# Shaping a nanobody against a thiol-disulfide isomerase

Target, a thiol-disulfide isomerase from the FCB group, possibly one domain of it: MVLFFSVSLLGCKSTSDNLSWKENLDEALKTAQLENKTVLVNFTGSDWCIWCKRLNEEVFSKPEFAEYAEKNLVLVKIDFPREKEQTQETKFYNQQLAAQYKIEGYPTIVLLRKDGSQLGVTGYQEGGATSYVQHLQSFK

Starting nanobody: EVQLVESGGGLVQAGGSLRLSCAASGSISEFDFAGWYRQAPGKQRVVVASIMNNGGSFYSNSVKGRFTISRDNAKNTVYLQMNSLKPEDTAVYYCWLFMLNDTAYWGQGTQVTVSS

Structure prediction before any mutation:
């Protein structure tokens, strides 16, 4: 009973399947306060932005990021799609956040402390998930 | 590279009107959205109005019915018509243009002051 499913469970761990990306920053800040975590806000163009897709493929989908994020981060995705539908309320909410943080391009990663103060701003970095986690940890 | 220049700000009495212009140095026909944002002293920058490439317009509740955003692609200009102005509308107004090529541009800002 243990042989096949034990191997499948070990081999079936998906790097991004357990990550929860919120779409509301206020909810994320409440969660971060309760769980004593940092908020990572990903300003992205999910269906057109080449560097956003690379960041997802090289970092956010990887087990090294998932392990770090589950313990340390509350994840927020603020998306500016060209073809996916969004409600007018969501579009306006996302535009308000982009203005507040003076977003100049995509992807932009904003790190916030649990009290909402800004810890740092970054973007795409070469080097893969382990290197990116170290990069995120360098913000104090 | 696109540069944005706002104009049309100034001093106006409450109840008056102003039209802000945002002239772009390049074509605006390929923007994703354009917006007008304002920042009052000591406050964060907030969206006033935006216009999408596909034609949708959005307004903050505080200006809905009084302000109108529009664009003129032939002149590479985005406009904000501001009617029934209130002292609460006093701020620096910024134009923001987000291009489909992943680049966003901000103007330098134009002051609007509404006296009682």
């Amino acid at each position: 009973m243990v042989l096949f499913f034990s191997v499948s469970l070990l081999g079936c761990k998906s790097t991004s399947d357990n990550l929860s990306w919120k779409e509301n920053l206020d909810e994320a800040l409440k969660t971060a306060q309760l769980e004593n975590k940092t908020v990572l806000v990903n300003f992205t163009g999910s269906d057109w932005c080449i560097w956003c897709k690379r960041l997802n493929e090289e970092v956010f989908s990887k087990p090294e990021f998932a392990e770090y994020a589950e313990k340390n981060l509350v994840l927020v995705k603020i998306d500016f799609p060209r073809e996916k539908e969004q409600t007018q309320e969501t579009k306006f909410y996302n535009q308000q956040l982009a203005a507040q943080y003076k977003i100049e391009g995509y992807p932009t990663i904003v790190l916030l402390r649990k009290d909402g103060s800004q810890l740092g701003v970054t973007g795409y970095q070469e080097g893969g998930a382990t290197s990116y986690v170290q990069h995120l940890q360098s913000f104090k | 590279e696109v540069q944005l220049v706002e104009s049309g700000g100034g001093l106006v009495q409450a109840g008056g009107s102003l039209r802000l212009s945002c002239a772009a140095s390049g074509s605006i026909s390929e923007f994703d959205f354009a917006g007008w944002y304002r920042q009052a002293p000591g406050k964060q920058r907030v969206v006033v109005a935006s216009i999408m490439n596909n034609g949708g317009s959005f307004y903050s509740n505080s200006v809905k019915g009084r302000f109108t955003i529009s664009r003129d692609n032939a002149k590479n200009t985005v406009y904000l018509q501001m009617n029934s102005l209130k002292p609460e509308d006093t701020a620096v107004y910024y134009c923001w243009l987000f291009m489909l090529n992943d680049t966003a541009y901000w103007g330098q800002g134009t002051q609007v002051t509404v006296s009682s």

The site has a helical face, including target F92, Q95, Q96 and A99, and loops bearing target W48, F80, R82 and Y106. The nanobody's framework and CDR2 lie mainly against the helical face, while CDR3 reaches the loops. Numbering is sequential along each chain, with no antibody scheme.

All structures and outcomes here are computed, and none is measured. Each variant adds mutations to the current lead, the best nanobody so far.

## CDR2 and the neighboring loops

The first variant carries M52F. Of the two, the starting design and this variant, the better predicted binder is the starting design. Binder M52, in CDR2, only grazes target Q95. The variant has no reliable modelled pose, so contacts cannot explain the loss.

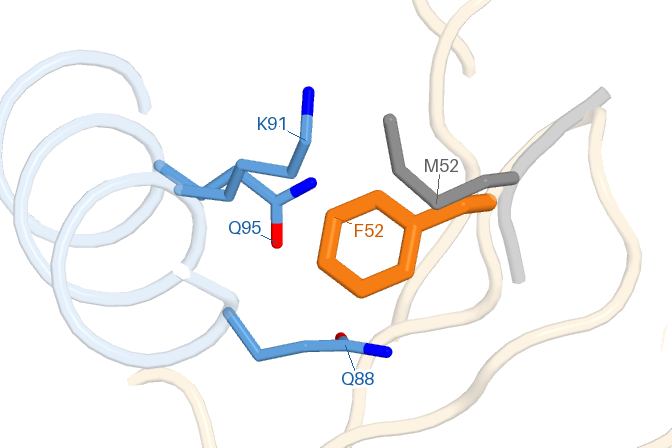
M52F beside target Q88, K91 and Q95, with the old side chain gray, the new one orange and target residues blue. In every panel, a dashed line is a polar contact in that particular model; some don't hold up in repeat predictions, and the text doesn't count them.

The F33Q+Y59L+L100F+T103G variant looks like a worse binder than the current lead in the prediction. In the lead, binder F33 rests against target F80 and Q95, and binder L100 meets target R82 through packing and a backbone hydrogen bond. The other two positions hardly reach the target. The variant's placement is uncertain, and no single mutation can be blamed.

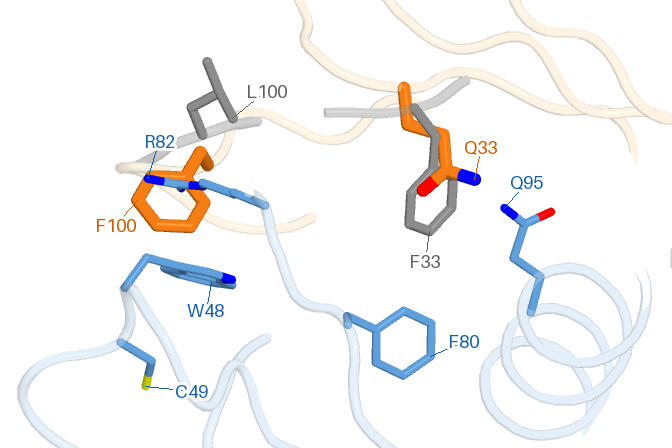
L100F and F33Q with target W48, C49, F80, R82 and Q95.

When you put F33A+M52F+S57A+F98L into the binder, predicted affinity falls. This removes the rings of binder F33 and F98, the latter lying against target W48 and Y106, while binder S57 has no steady contact to lose. Without a dependable pose the cause stays open, and the starting design remains the lead.

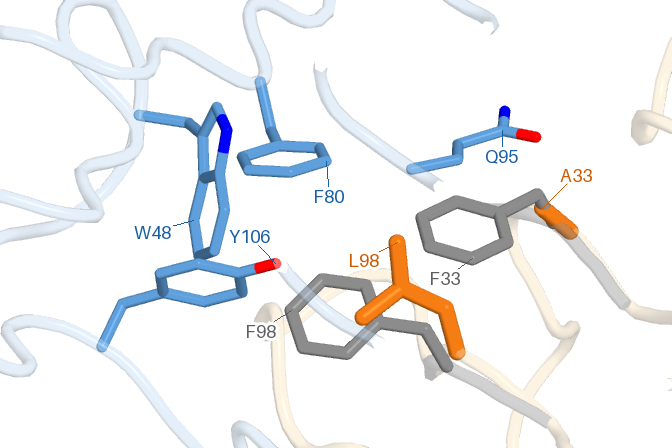
F98L and F33A with target W48, F80, Q95 and Y106.

On this prediction, M52F+N54E+D102R+A104F would make binding stronger, and the variant becomes the current lead. Binder F52 now lies against target Q88, K91 and Q95, and binder E54 forms a salt bridge with target K91 where asparagine had no steady partner.

In CDR3, binder R102 keeps the aspartate's contact with target W48, hydrogen-bonds to the backbone of target P81 and lies against target R82 despite their like charges. Binder F104 trades the alanine's packing and backbone hydrogen bond with target E104 for contact with target F80 and Y106. Larger side chains plausibly cover more of the site, but none earns the credit alone. Notice that M52F, unfavorable by itself, can belong to a favorable set.

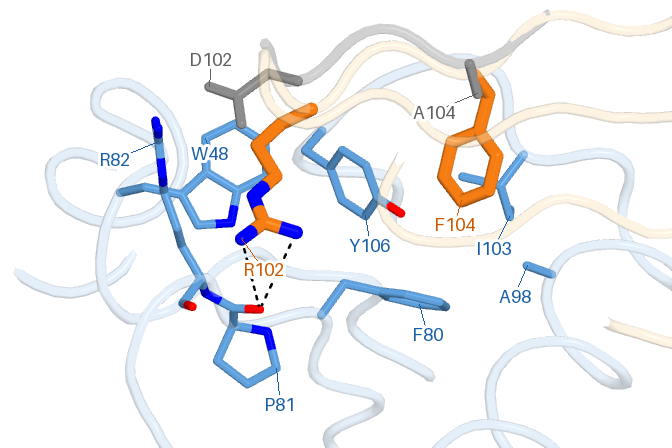
D102R and A104F with target W48, F80, P81, R82 and Y106.

## Along the helix and into CDR3

With S50P+F52Y installed, the nanobody is expected to prove a far inferior binder. In the lead, binder S50 touches target F92 and hydrogen-bonds to target Q95. Proline lacks the serine's hydroxyl and may distort the strand, while tyrosine adds a hydroxyl to a ring already seated on the helix. Either could hurt, though no trustworthy pose confirms it.

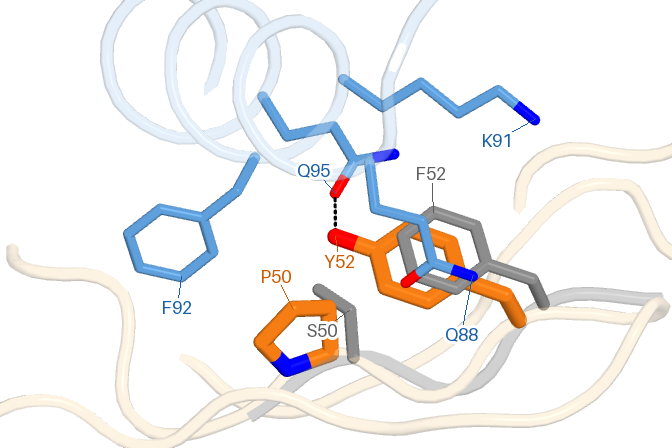
F52Y and S50P with target Q88, K91, F92 and Q95.

Between the current lead and the Y59K variant, the better predicted binder is the lead. Tyrosine and lysine at this CDR2 position both just brush target F92. Elsewhere, binder F52 even gains contact with target F92, and binder W96 with target A99, so the contacts do not account for the decline.

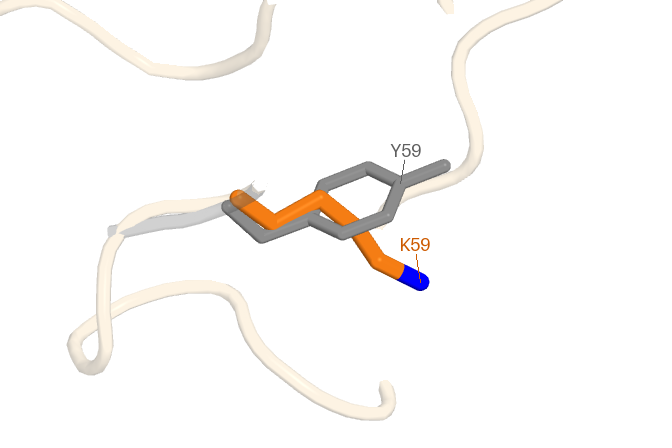
Y59K, with no target residue near enough to draw.

The S50P+Y59S+L100I+R102G variant looks like a much worse binder than the current lead when modelled, and it has no clear pose. Binder Y59 and L100 are marginal contacts. Likelier causes are the proline, which again removes the hydroxyl facing target Q95, and the glycine, which deletes the arginine's reach to target W48, P81 and R82.

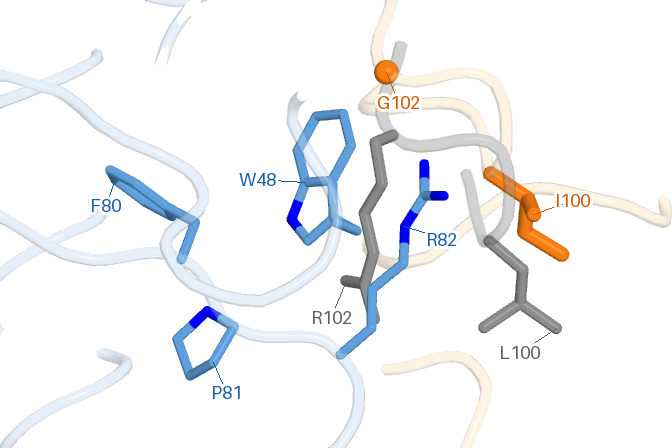
R102G and L100I with target W48, F80, P81 and R82.

When you introduce G55L+F58L+F98L+L100D, computed affinity falls. The pose shifts, and binder L55 lacks the glycine's backbone hydrogen bond to target Q88. Binder L58 keeps target F92 but exchanges target E89 for Q96. Binder L98 loses the ring's contacts with target F80 and Y106, and binder D100 gives up a faint touch on target R82. Even the hydrogen bond from binder S50 moves from target Q95 to Q96, suggesting that the whole nanobody sits less well.

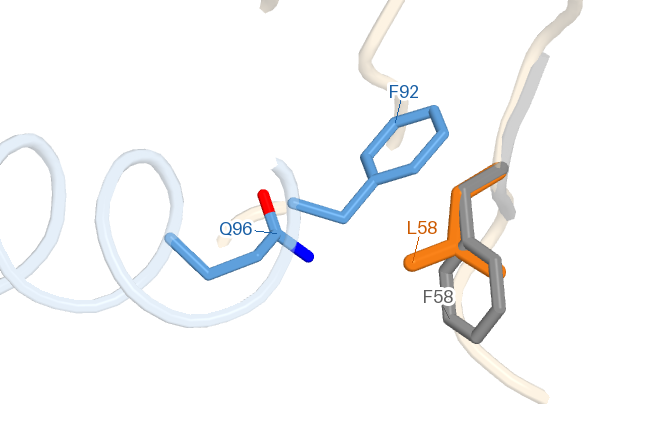
F58L with target F92 and Q96.

By this prediction, F58Y+W96A+F98I+R102D would make binding much weaker. In the lead, binder F58 meets target E89 and F92, binder W96 covers target Q95 and A98, and binder F98 lies against target F80 and Y106. Shrinking two CDR3 aromatics while undoing the arginine probably removes too much contact at once, but the variant cannot be placed reliably.

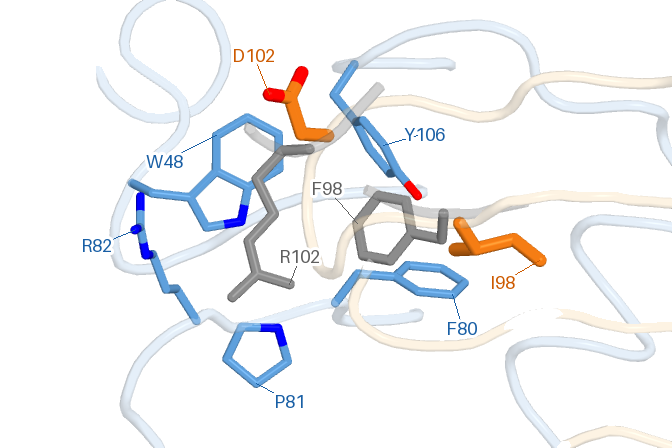
R102D and F98I with target W48, F80, P81, R82 and Y106.

## Around target F92 and F80

With F58M installed, the nanobody is predicted to be a superior binder, and the mutation is carried forward. Binder M58 keeps the ring's contacts with target E89 and F92 and adds target Q88, which also gains a hydrogen bond with binder E54. Binder W106 loses its contact with target A99. A flexible chain may follow this stretch of helix better than a rigid ring does.

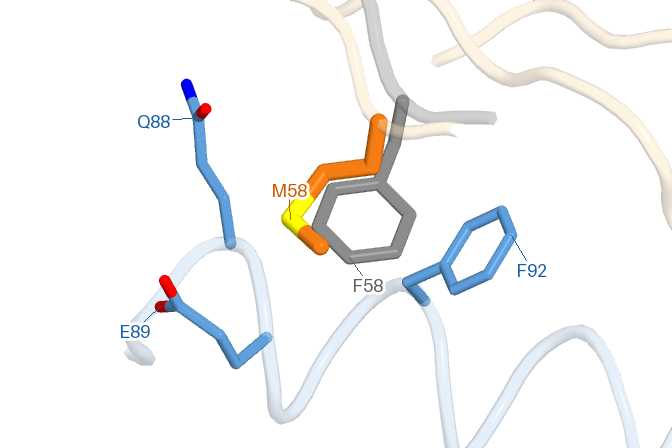
F58M with target Q88, E89 and F92.

Of the current lead and its F33A variant, the better predicted binder is the variant, by a wide margin, and it takes over as lead. In CDR1, binder A33 gives up the ring's packing against target F80 and Q95, retaining only a light touch on the latter. The gains appear elsewhere: binder R102 reaches target F80, the backbone of binder N101 hydrogen-bonds to target R82, and binder R45 bonds to the backbone of target Q100 while escaping the nearby positive charge of target K102. Binder F104 does lose contact with target Y106.

Removing bulk may let the neighbors settle closer. The earlier losing variants with alanine or glutamine here carried other mutations on a different background, so they never tested this position alone.

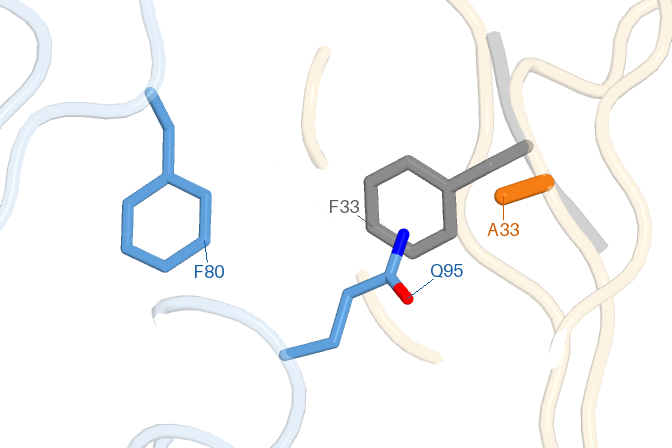
F33A with target F80 and Q95.

The M58K+F98L variant looks like a better binder than the current lead in the model, and both mutations are kept. Binder K58 retains the methionine's packing against target Q88, E89 and F92 and adds a salt bridge to E89. Binder L98 touches target F80, just as the phenylalanine does. Lysine's long hydrocarbon stem and charged tip offer an appealing explanation, although the two mutations are not tested separately.

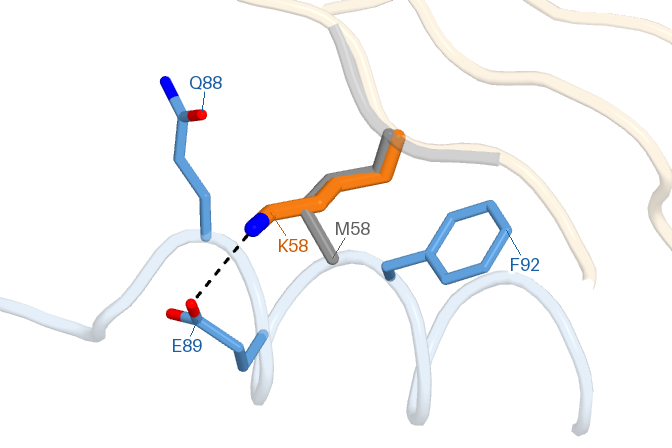
M58K with target Q88, E89 and F92.

## The helical face and the target's loops

When you put K58Y+F104V into the binder, predicted affinity falls sharply. Tyrosine cannot make the lysine's salt bridge with target E89, and valine is probably too short to span target F80, A98 and I103 as binder F104 does. Both explanations are inferences, since the variant has no secure pose.

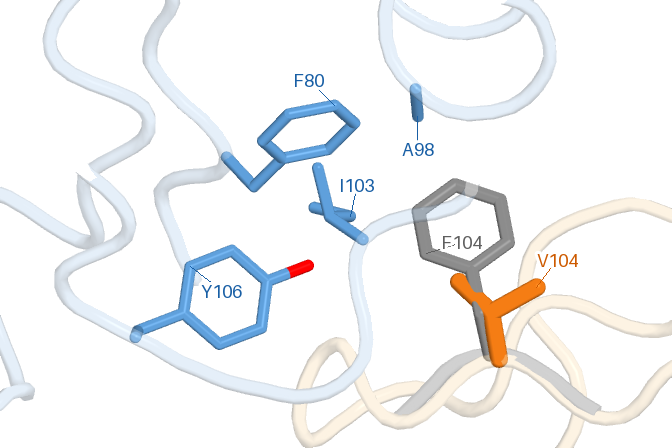
F104V with target F80, A98, I103 and Y106.

On this prediction, Y59D would leave binding about the same, so the lead keeps its tyrosine. Either side chain only skims target F92, which fits a position at the edge of the interface. The contacts do not show why aspartate is tolerated here when lysine fares worse in an earlier lead.

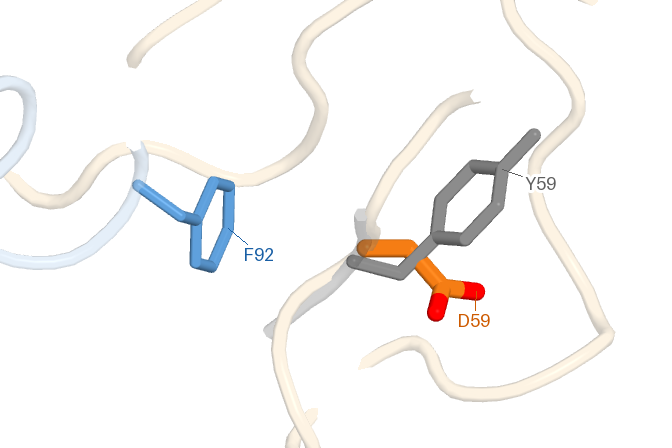
Y59D with target F92.

With S50H installed, the nanobody is expected to be a far inferior binder. Binder H50 presses against target F92 and Q95 but loses the serine's hydrogen bond to Q95. The framework suffers too: binder Y37 and R45 lose contact with target A99, and binder V47 with target F92. The larger side chain seems to wedge the surfaces apart.

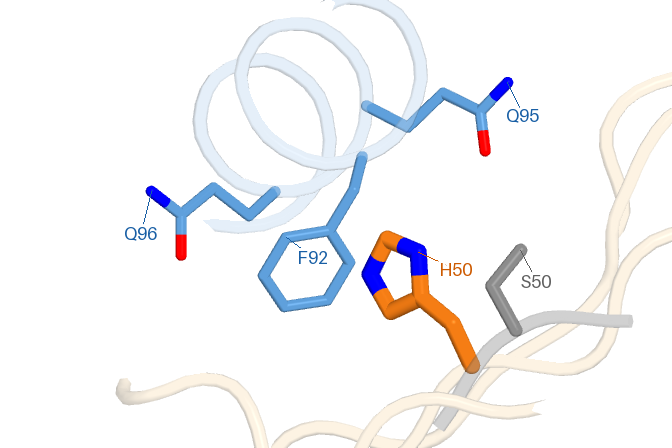
S50H with target F92, Q95 and Q96.

Between the current lead and the R102K+F104H variant, the lead is by far the better predicted binder. Binder K102 preserves the contacts with target W48, P81 and R82 but loses those with target F80 and Y106. Binder H104 hydrogen-bonds to target Y106 instead of packing against target F80, A98 and I103. Keeping the charge and finding a polar partner apparently cannot replace the broad surfaces of arginine and phenylalanine together.

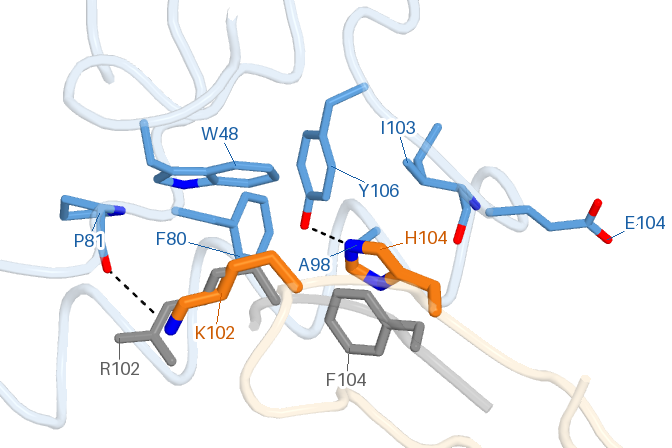
R102K and F104H with target W48, F80, P81, A98, I103 and Y106.

The F52Y+G55H+L100Y+N101V variant looks like a much worse binder than the current lead in the prediction. In the lead, binder F52 rests on target Q88 and K91, and the backbones of binder G55 and N101 hydrogen-bond to target Q88 and R82, respectively. Binder L100 scarcely reaches target R82. Bulkier or branched residues may disturb those backbone shapes, but the variant's pose is too uncertain to tell.

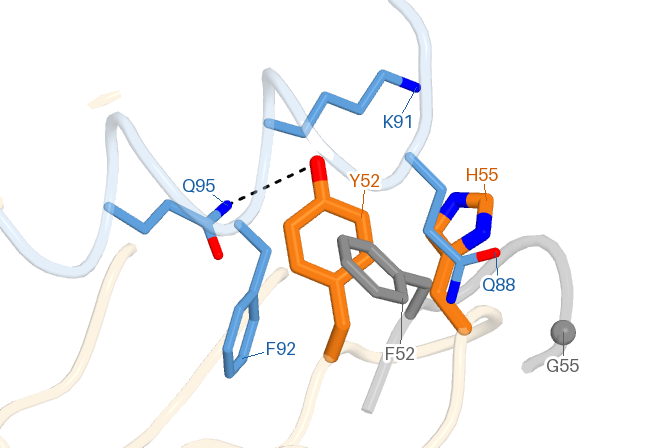
F52Y and G55H with target Q88, K91, F92 and Q95.

## The interface as a whole

The best design overall carries F33A+M52F+N54E+F58K+F98L+D102R+A104F. It is predicted to bind far better than the starting nanobody, and its interface is modelled with confidence.

Final sequence: EVQLVESGGGLVQAGGSLRLSCAASGSISEFDAAGWYRQAPGKQRVVVASIFNEGGSKYSNSVKGRFTISRDNAKNTVYLQMNSLKPEDTAVYYCWLLMLNRTFYWGQGTQVTVSS

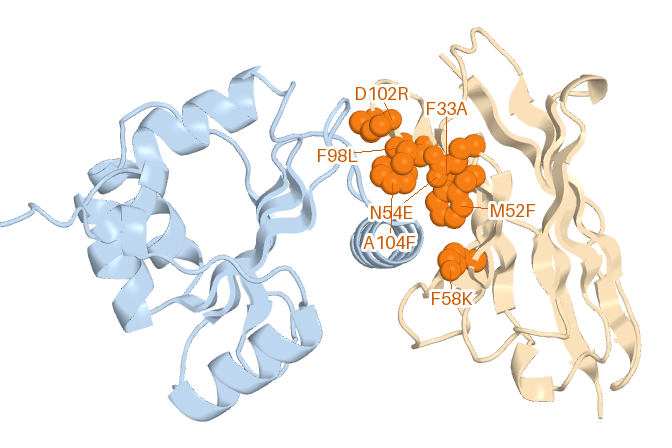
The final complex, with the target pale blue, the binder pale orange and side chains that differ from the start as orange spheres.

Along the helix, the predictions favor complementary charges, with binder E54 facing target K91 and a long, flexible binder K58 facing target E89. The favored arrangement also sets binder F52 against target Q88 and K91, though that ring is unfavorable when introduced alone. Binder position 50 is best left a small serine, bonding to target Q95 while framework Y37, R45 and V47 stay against the target.

At the target's loops, the predictions favor binder R102 spread across target W48, F80, R82 and Y106, together with a large nonpolar binder F104 against target F80, A98 and I103. Binder W96, L98 and W106 add packing, while binder position 33 does better as a small alanine.

The predictions argue against histidine at binder position 50 and lysine at 59. With less certainty, because these changes come only in combinations, they also disfavor proline at binder position 50, tyrosine at 52 or 58, bulk in place of G55, and smaller replacements for W96, R102 or F104.